Nanobody substitutions against a Vibrio ferredoxin-type protein

The surface this nanobody covers is made of a cysteine-containing loop, a helical stretch and the tail end of the target, a 2Fe-2S ferredoxin-type domain-containing protein from Vibrio. All structures here are computed, and each effect on binding is a prediction drawn from the modelled interface, not a measurement.

Target sequence: MTVELVVNNKTNMVTKGESISDKAHSIEGAEFSCLKGKCGRCLVEVINGELGHLSNSELEFLKLMGLATDGKYRLLCQGIAKSNAVVRKF

Starting nanobody: QVQLVESGGGLVQAGGSLRLSCAASGLTLSTHITGWFRQAPGKEREFVAAISWSGNTLYADSVKGRFTISRDNSKNTQYLQMNSLKPEDTAVYYCAALPYDDDDDRYGYPYWGQGTQVTVSS

Folding the sequences together gives this model.
């Protein structure tokens, strides 16, 4: 079963429950580097939907940047494809 | 050695404008997420604005529409244009660059400037 992940108006289909880092090479509209929630290359604003729990490394990154940790901002590589989501690349 | 040097702070009346500058040496701003943070007395440091290596921007809700972050790559300098200033914008403003690369000892540690004081009088 798949869900839609829209990044900057580019639609990607991802297997429900799958870690987004496993599909990083195929996600259009996003940039990835470390895939470990540390470098910030994949930072997005969540416009609609949700991407699962925030990882510990992601929380540390967001707190360092003074960003909300309630899911408004995510490191996409730490996300889980649970339902349809729309994000804007930072 | 990496240095981030802020300038342009000062005293301004409410409703006024200031432009902060941050000149970088020892790193290239355009390859990092960089930004501005501020800290008022007795408060925790808070995010103000950031600009990605690709030029996309992010603003705290409290400054959105009033502040503009920008970067001049040829001068390795970033700026914060602050308009419609309010007394609650009074703080020390810090330039920051997030380490992008390589040095495991610094991974996750930002580079910070020493700060520049902005005081907005009513």
């Amino acid at each position: 079963m798949t869900v839609e992940l829209v990044v900057n108006n580019k639609t990607n289909m991802v297997t429900k429950g799958e870690s987004i880092s496993d599909k990083a090479h195929s996600i259009e509209g996003a940039e990835f580097s470390c895939l470990k929630g540390k470098c910030g290359r994949c930072l997005v604003e969540v416009i609609n939907g949700e991407l699962g729990h925030l990882s510990n490394s992601e929380l540390e990154f967001l707190k360092l940047m003074g960003l909300a940790t309630d899911g408004k901002y995510r490191l996409l590589c730490q996300g889980i494809a649970k339902s349809n989501a729309v994000v804007r690349k930072f | 050695q990496v240095q981030l040097v802020e300038s342009g702070g000062g005293l301004v009346q409410a409703g006024g404008s200031l432009r902060l500058s941050c000149a970088a040496s020892g790193l290239t701003l355009s390859t990092h997420i960089t930004g501005w943070f501020r800290q008022a007395p007795g408060k925790e440091r808070e995010f103000v604005a950031a600009i990605s290596w690709s030029g996309n921007t992010l603003y705290a809700d409290s400054v959105k529409g009033r502040f503009t972050i920008s970067r001049d790559n040829s001068k390795n300098t970033q700026y914060l244009q602050m308009n419609s200033l309010k007394p609650e914008d009074t703080a020390v403003y810090y330039c920051a660059a997030l380490p992008y690369d390589d040095d495991d000892d610094r991974y996750g540690y930002p580079y910070w400037g020493q700060g520049t004081q902005v005081t907005v009088s009513s």

Residues are numbered sequentially along each chain, not by an antibody scheme. Every substitution is in the binder, and each design is made from and compared with the incumbent, the best design so far.

Q: The first design combines T57V, L98M and Y107W. The binder's Thr57 grazes target Phe90, its Leu98 packs against target Phe61 and Met65, and its Tyr107 lies on target Lys38. What happens?

A: Predicted binding is unchanged, and the starting design remains the incumbent. On the target, Val57 still grazes Phe90, Met98 keeps Phe61 but trades Met65 for Leu64, and Trp107 adds Lys36. Similar side chains seem to do similar work, though opposing effects could cancel.

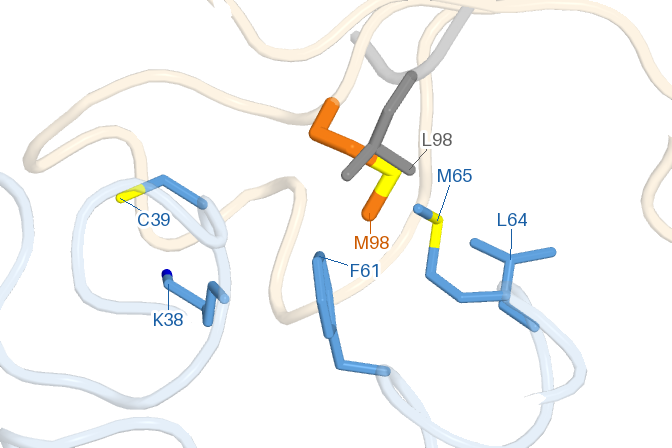
L98M is shown near target Phe61, Leu64 and Met65, with the old side chain gray, the new one orange and target residues blue. Only one of the repeated predictions is pictured each time, with dashes for its possible hydrogen bonds; the description keeps to bonds found in a majority of the models.

Q: What does T57M do, lengthening the CDR2 residue that brushes target Phe90?

A: The design is about level with the incumbent in predicted binding and is set aside. Met57 finds no stable contact, so the original touch probably contributes little.

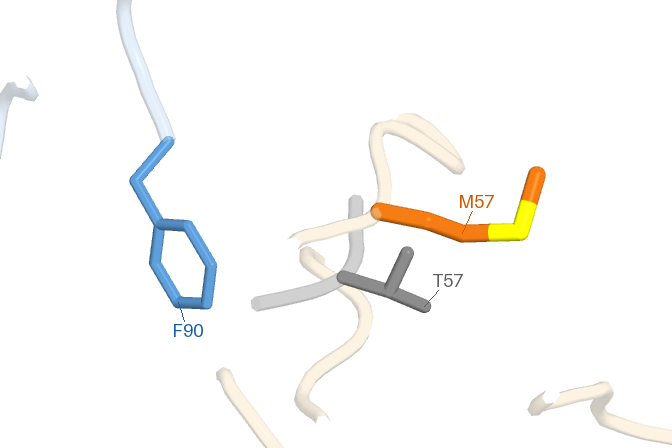
T57M is shown with target Phe90.

Q: In CDR3, binder Tyr100 rests against target Arg41. How does Y100Q fare?

A: Predicted binding holds steady, so the incumbent stays. Gln100 only skims target Ser33, Cys39 and Arg41, while binder Phe37 and Trp112 pick up target Leu64. An aromatic ring can pair well with arginine, but this pairing appears dispensable.

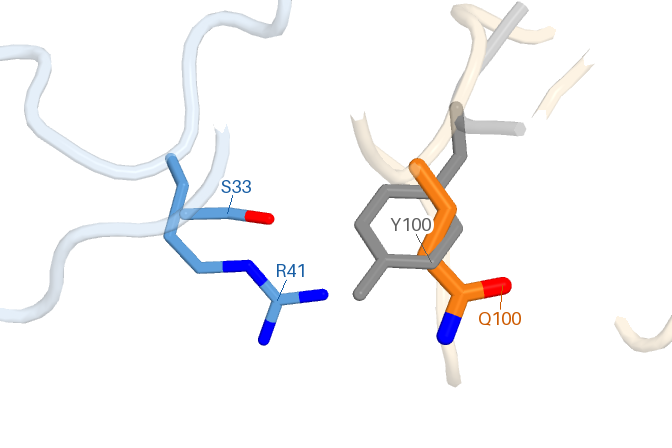
Y100Q is shown with target Ser33 and Arg41.

Q: Binder Ile51 has only a glancing contact with target Phe90. What follows from shortening it with I51V?

A: There is no real change in predicted binding, and Ile51 is retained. Val51 has no consistent target contact. This position usually faces into a nanobody's own fold, which may explain why it matters little here.

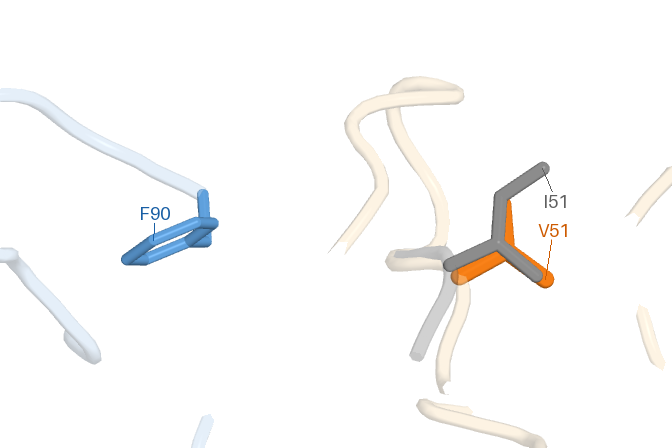
I51V is shown with target Phe90.

Q: Y59D puts an acid in place of a binder tyrosine that just reaches target Tyr73. What is the effect?

A: The design is neither a better nor a poorer predicted binder, and it is not kept. Asp59 makes no lasting contact, so its charge presumably sits in solvent.

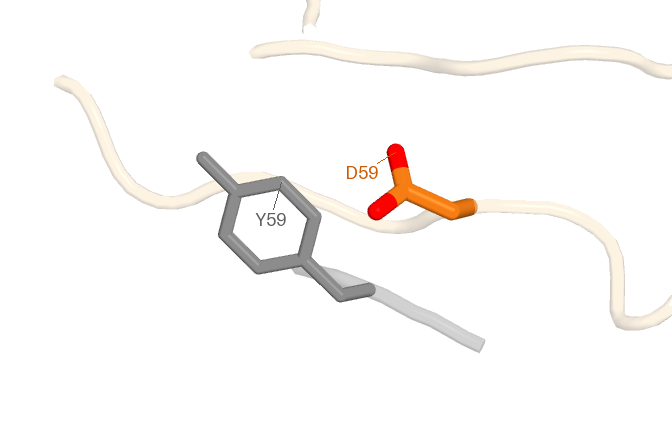
Y59D is shown, with no target residue close enough to draw.

Q: Y100S swaps the binder's ring on target Arg41 for a small polar side chain. How does it compare?

A: Predicted binding is unchanged, as is the incumbent. Ser100 has no steady hold on the target, while neighbouring binder Asp101 gains a hydrogen bond to target Ser33. Together with the glutamine result, this suggests that the ring is optional in this design.

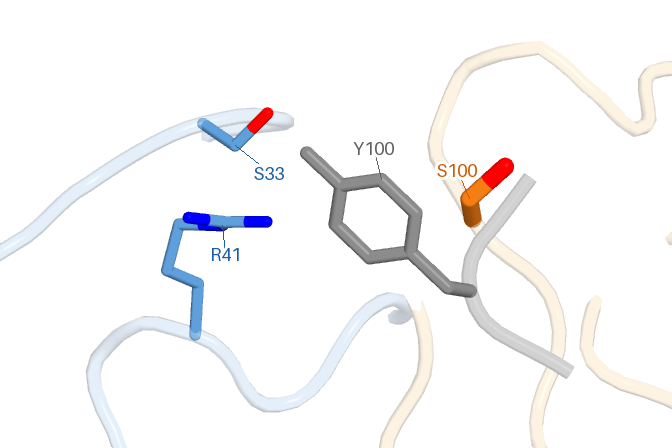
Y100S is shown with target Ser33 and Arg41.

Q: The next design carries S54E, L58E and G108I. Binder Ser54 grazes target Lys89, binder Leu58 packs against target Leu67, Tyr73 and Phe90, and binder Gly108 brushes target Leu64. What results?

A: Predicted binding is reduced, and all three substitutions are dropped. The complex cannot be modelled with confidence, so no new contacts can be described. Burying glutamate among the nonpolar neighbours of position 58 could be costly, but so could stiffening CDR3 by replacing its glycine, and no substitution is tested alone.

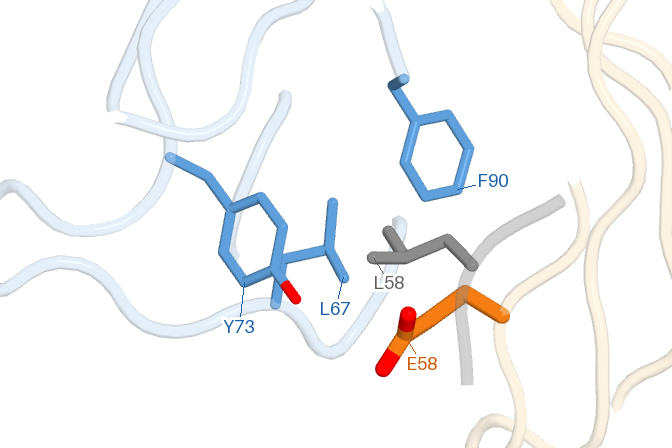
L58E is shown with target Leu67, Tyr73 and Phe90.

Q: Binder Asn56 lies against target Phe90. What comes of N56R?

A: Predicted binding stays about where it was, and Asn56 remains. Arg56 packs on the same ring, and its extra length and positive charge bring no evident benefit.

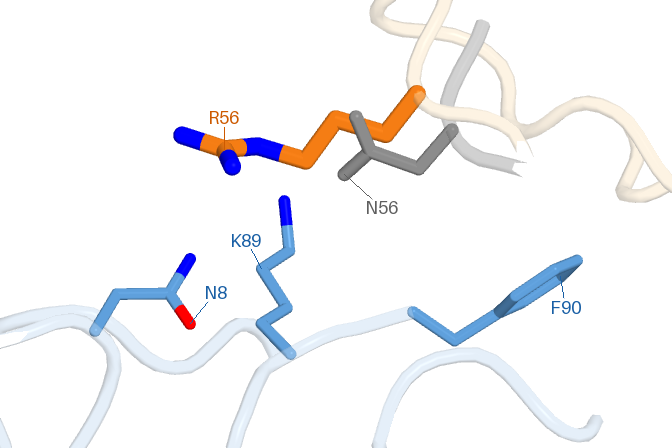
N56R is shown with target Asn8, Lys89 and Phe90.

Q: What about Y59E, a longer acid in place of the binder tyrosine that brushes target Tyr73?

A: This leaves predicted binding unchanged and the incumbent in place. Like aspartate, glutamate forms no stable contact, so position 59 seems peripheral.

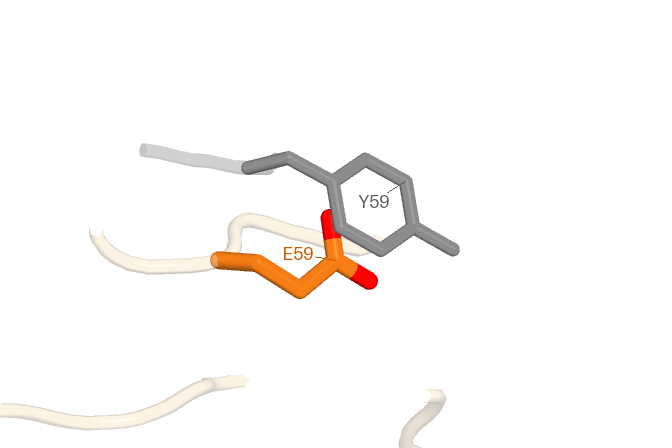
Y59E is shown, with no target residue near enough to appear.

Q: Binder Tyr107 packs against target Lys38. How does the design respond to Y107R?

A: Predicted binding is much the same, and the substitution is not carried forward. Arg107 makes no regular contact with the target. Like charges may keep it away from the lysine, yet losing that packing seems to cost little.

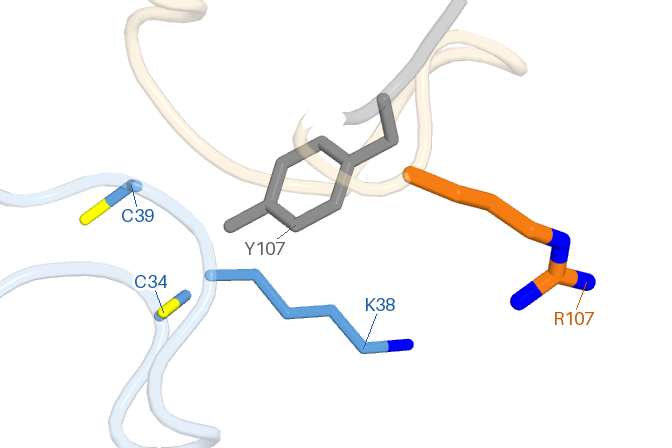
Y107R is shown with target Cys34, Lys38 and Cys39.

Q: S52F replaces a small polar CDR2 residue that sits against target Phe90. What does the ring do?

A: Predicted binding is improved, and this design becomes the incumbent. Phe52 keeps target Phe90 and also reaches target Leu43 and Met65. Nearby, binder Ile33 gains target Phe61, and binder Asn56 forms a hydrogen bond to the backbone of target Phe90. The ring probably fills a hydrophobic hollow that serine leaves largely empty.

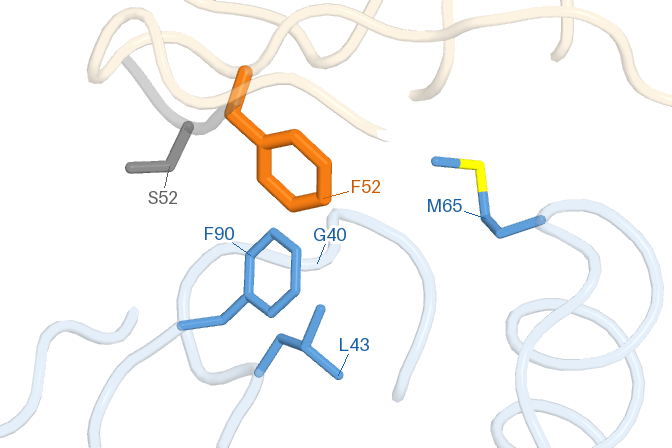
S52F is shown with target Gly40, Leu43, Met65 and Phe90.

Q: In this incumbent, binder Leu98 packs against target Phe61. What is the effect of L98A?

A: The design is a far poorer predicted binder and is discarded. No reliable pose emerges. Since methionine is tolerated here in the first design, the likely need is a sizeable nonpolar side chain to cover target Phe61, which alanine is too short to supply.

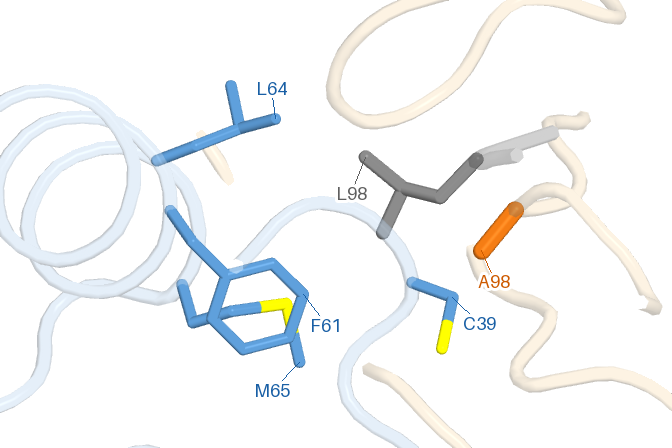
L98A is shown with target Cys39, Phe61, Leu64 and Met65.

Q: Now I33T, P99L and P110L come together. Binder Ile33 packs on target Gly40 and Phe61, binder Pro99 skims target Lys38 and Cys39, and binder Pro110 just reaches target Leu64. How do they fare?

A: The result is a better predicted binder, and all three pass into the new incumbent. The pose shifts. Thr33 forms a hydrogen bond to the backbone of target Cys39 and packs against target Phe61 and Met65. Leu110 settles on target Leu64, while Leu99 has no steady contact.

Binder Trp53 gives up its hydrogen bond to target Glu31 for one to the Cys39 backbone, and binder Phe52 extends to target Phe61 and Leu67. New backbone bonds, closer packing or a CDR3 freed of its prolines could each help, and this design cannot separate them.

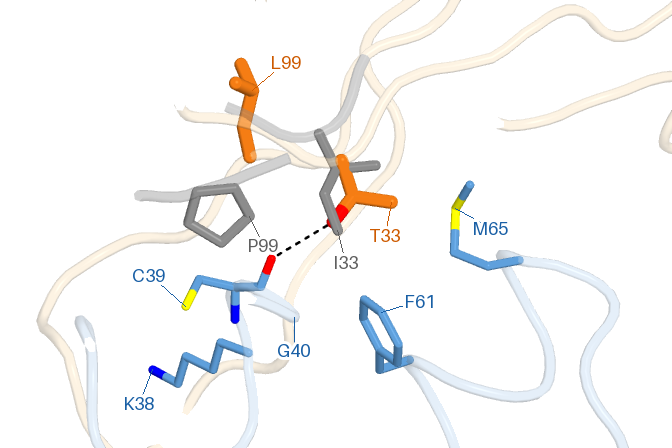
I33T and P99L are shown with target Lys38, Cys39, Gly40, Phe61 and Met65.

Q: T33I restores the original CDR1 residue in place of the threonine that bonds to the backbone of target Cys39 and touches target Phe61 and Met65. What happens?

A: Predicted binding is sharply reduced, so Thr33 stays. Ile33 packs on target Gly40, Phe61 and Met65 but has no hydroxyl for the hydrogen bond, and binder Phe52 loses target Phe61, Met65 and Leu67. Threonine therefore matters in this background, probably by anchoring the target's loop while leaving the ring room to seat. Whether it would help without the two CDR3 leucines is untested.

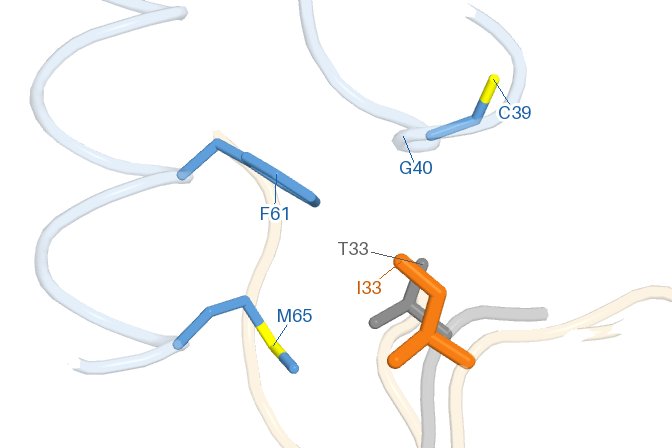
T33I is shown with target Cys39, Gly40, Phe61 and Met65.

Q: Binder Leu58 now lies against target Gly66 and Leu67. What does L58V do?

A: Predicted binding is improved, and the design takes over as incumbent. Val58 keeps target Leu67 and exchanges Gly66 for Phe90. A shorter, branched side chain may fit between those nonpolar residues more snugly in the shifted pose.

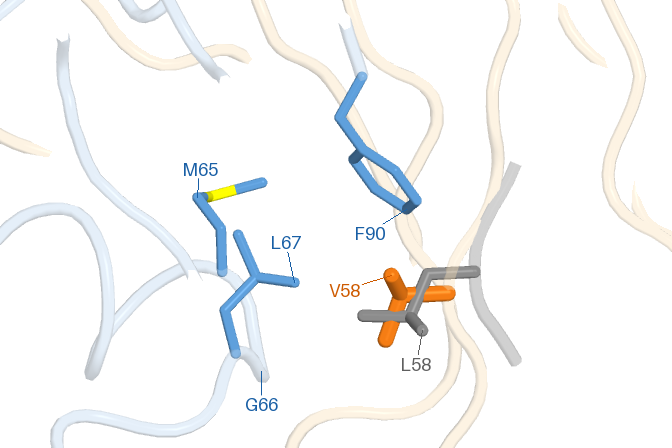
L58V is shown with target Met65, Gly66, Leu67 and Phe90.

Q: Binder Phe52 touches target Leu43, Phe61, Met65, Leu67 and Phe90. How does F52L compare?

A: It is a much poorer predicted binder, and Phe52 is kept. Leu52 holds only target Leu43 and Phe90. Being nonpolar is apparently not enough, as leucine, like the original serine, lacks the breadth to span this patch.

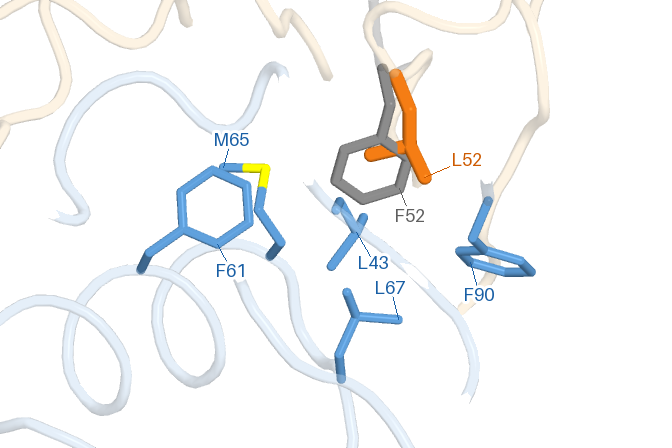
F52L is shown with target Leu43, Phe61, Met65, Leu67 and Phe90.

The best design overall carries I33T, S52F, L58V, P99L and P110L. Its interface is modelled with confidence, and its predicted binding is far better than that of the starting nanobody.

Final sequence: QVQLVESGGGLVQAGGSLRLSCAASGLTLSTHTTGWFRQAPGKEREFVAAIFWSGNTVYADSVKGRFTISRDNSKNTQYLQMNSLKPEDTAVYYCAALLYDDDDDRYGYLYWGQGTQVTVSS

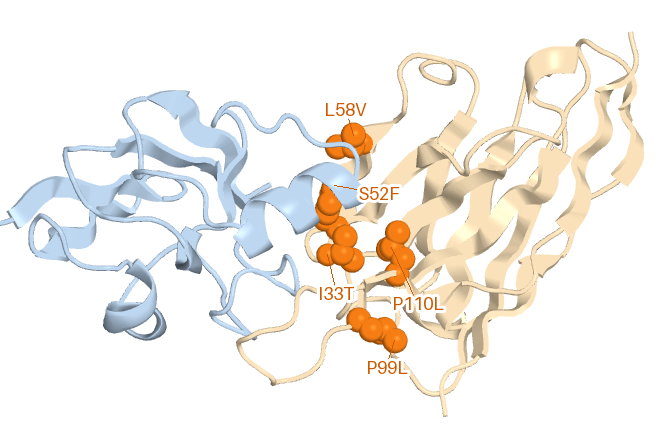
The whole final complex is shown with the target pale blue, the binder pale orange and the side chains that differ from the start as orange spheres.

Against this target, the predictions favor close coverage of the nonpolar patch formed by its Leu43, Phe61, Met65, Leu67 and Phe90. That means a broad aromatic ring at binder position 52, a sizeable hydrophobic side chain at 98 and a compact one, valine, at 58. Binder Leu110 adds packing on target Leu64, though its own contribution is not isolated. Beside the patch, the predictions favor a small hydrogen-bonding side chain at binder position 33, where threonine joins binder Trp53 in engaging the backbone of target Cys39.

The substitutions tried at binder positions 51, 56, 57, 59, 100 and 107 make little predicted difference, although all were tested before the pose shifted. The predictions argue against shrinking binder Phe52 or Leu98, returning to isoleucine at 33 in the shifted pose, and combining S54E, L58E and G108I.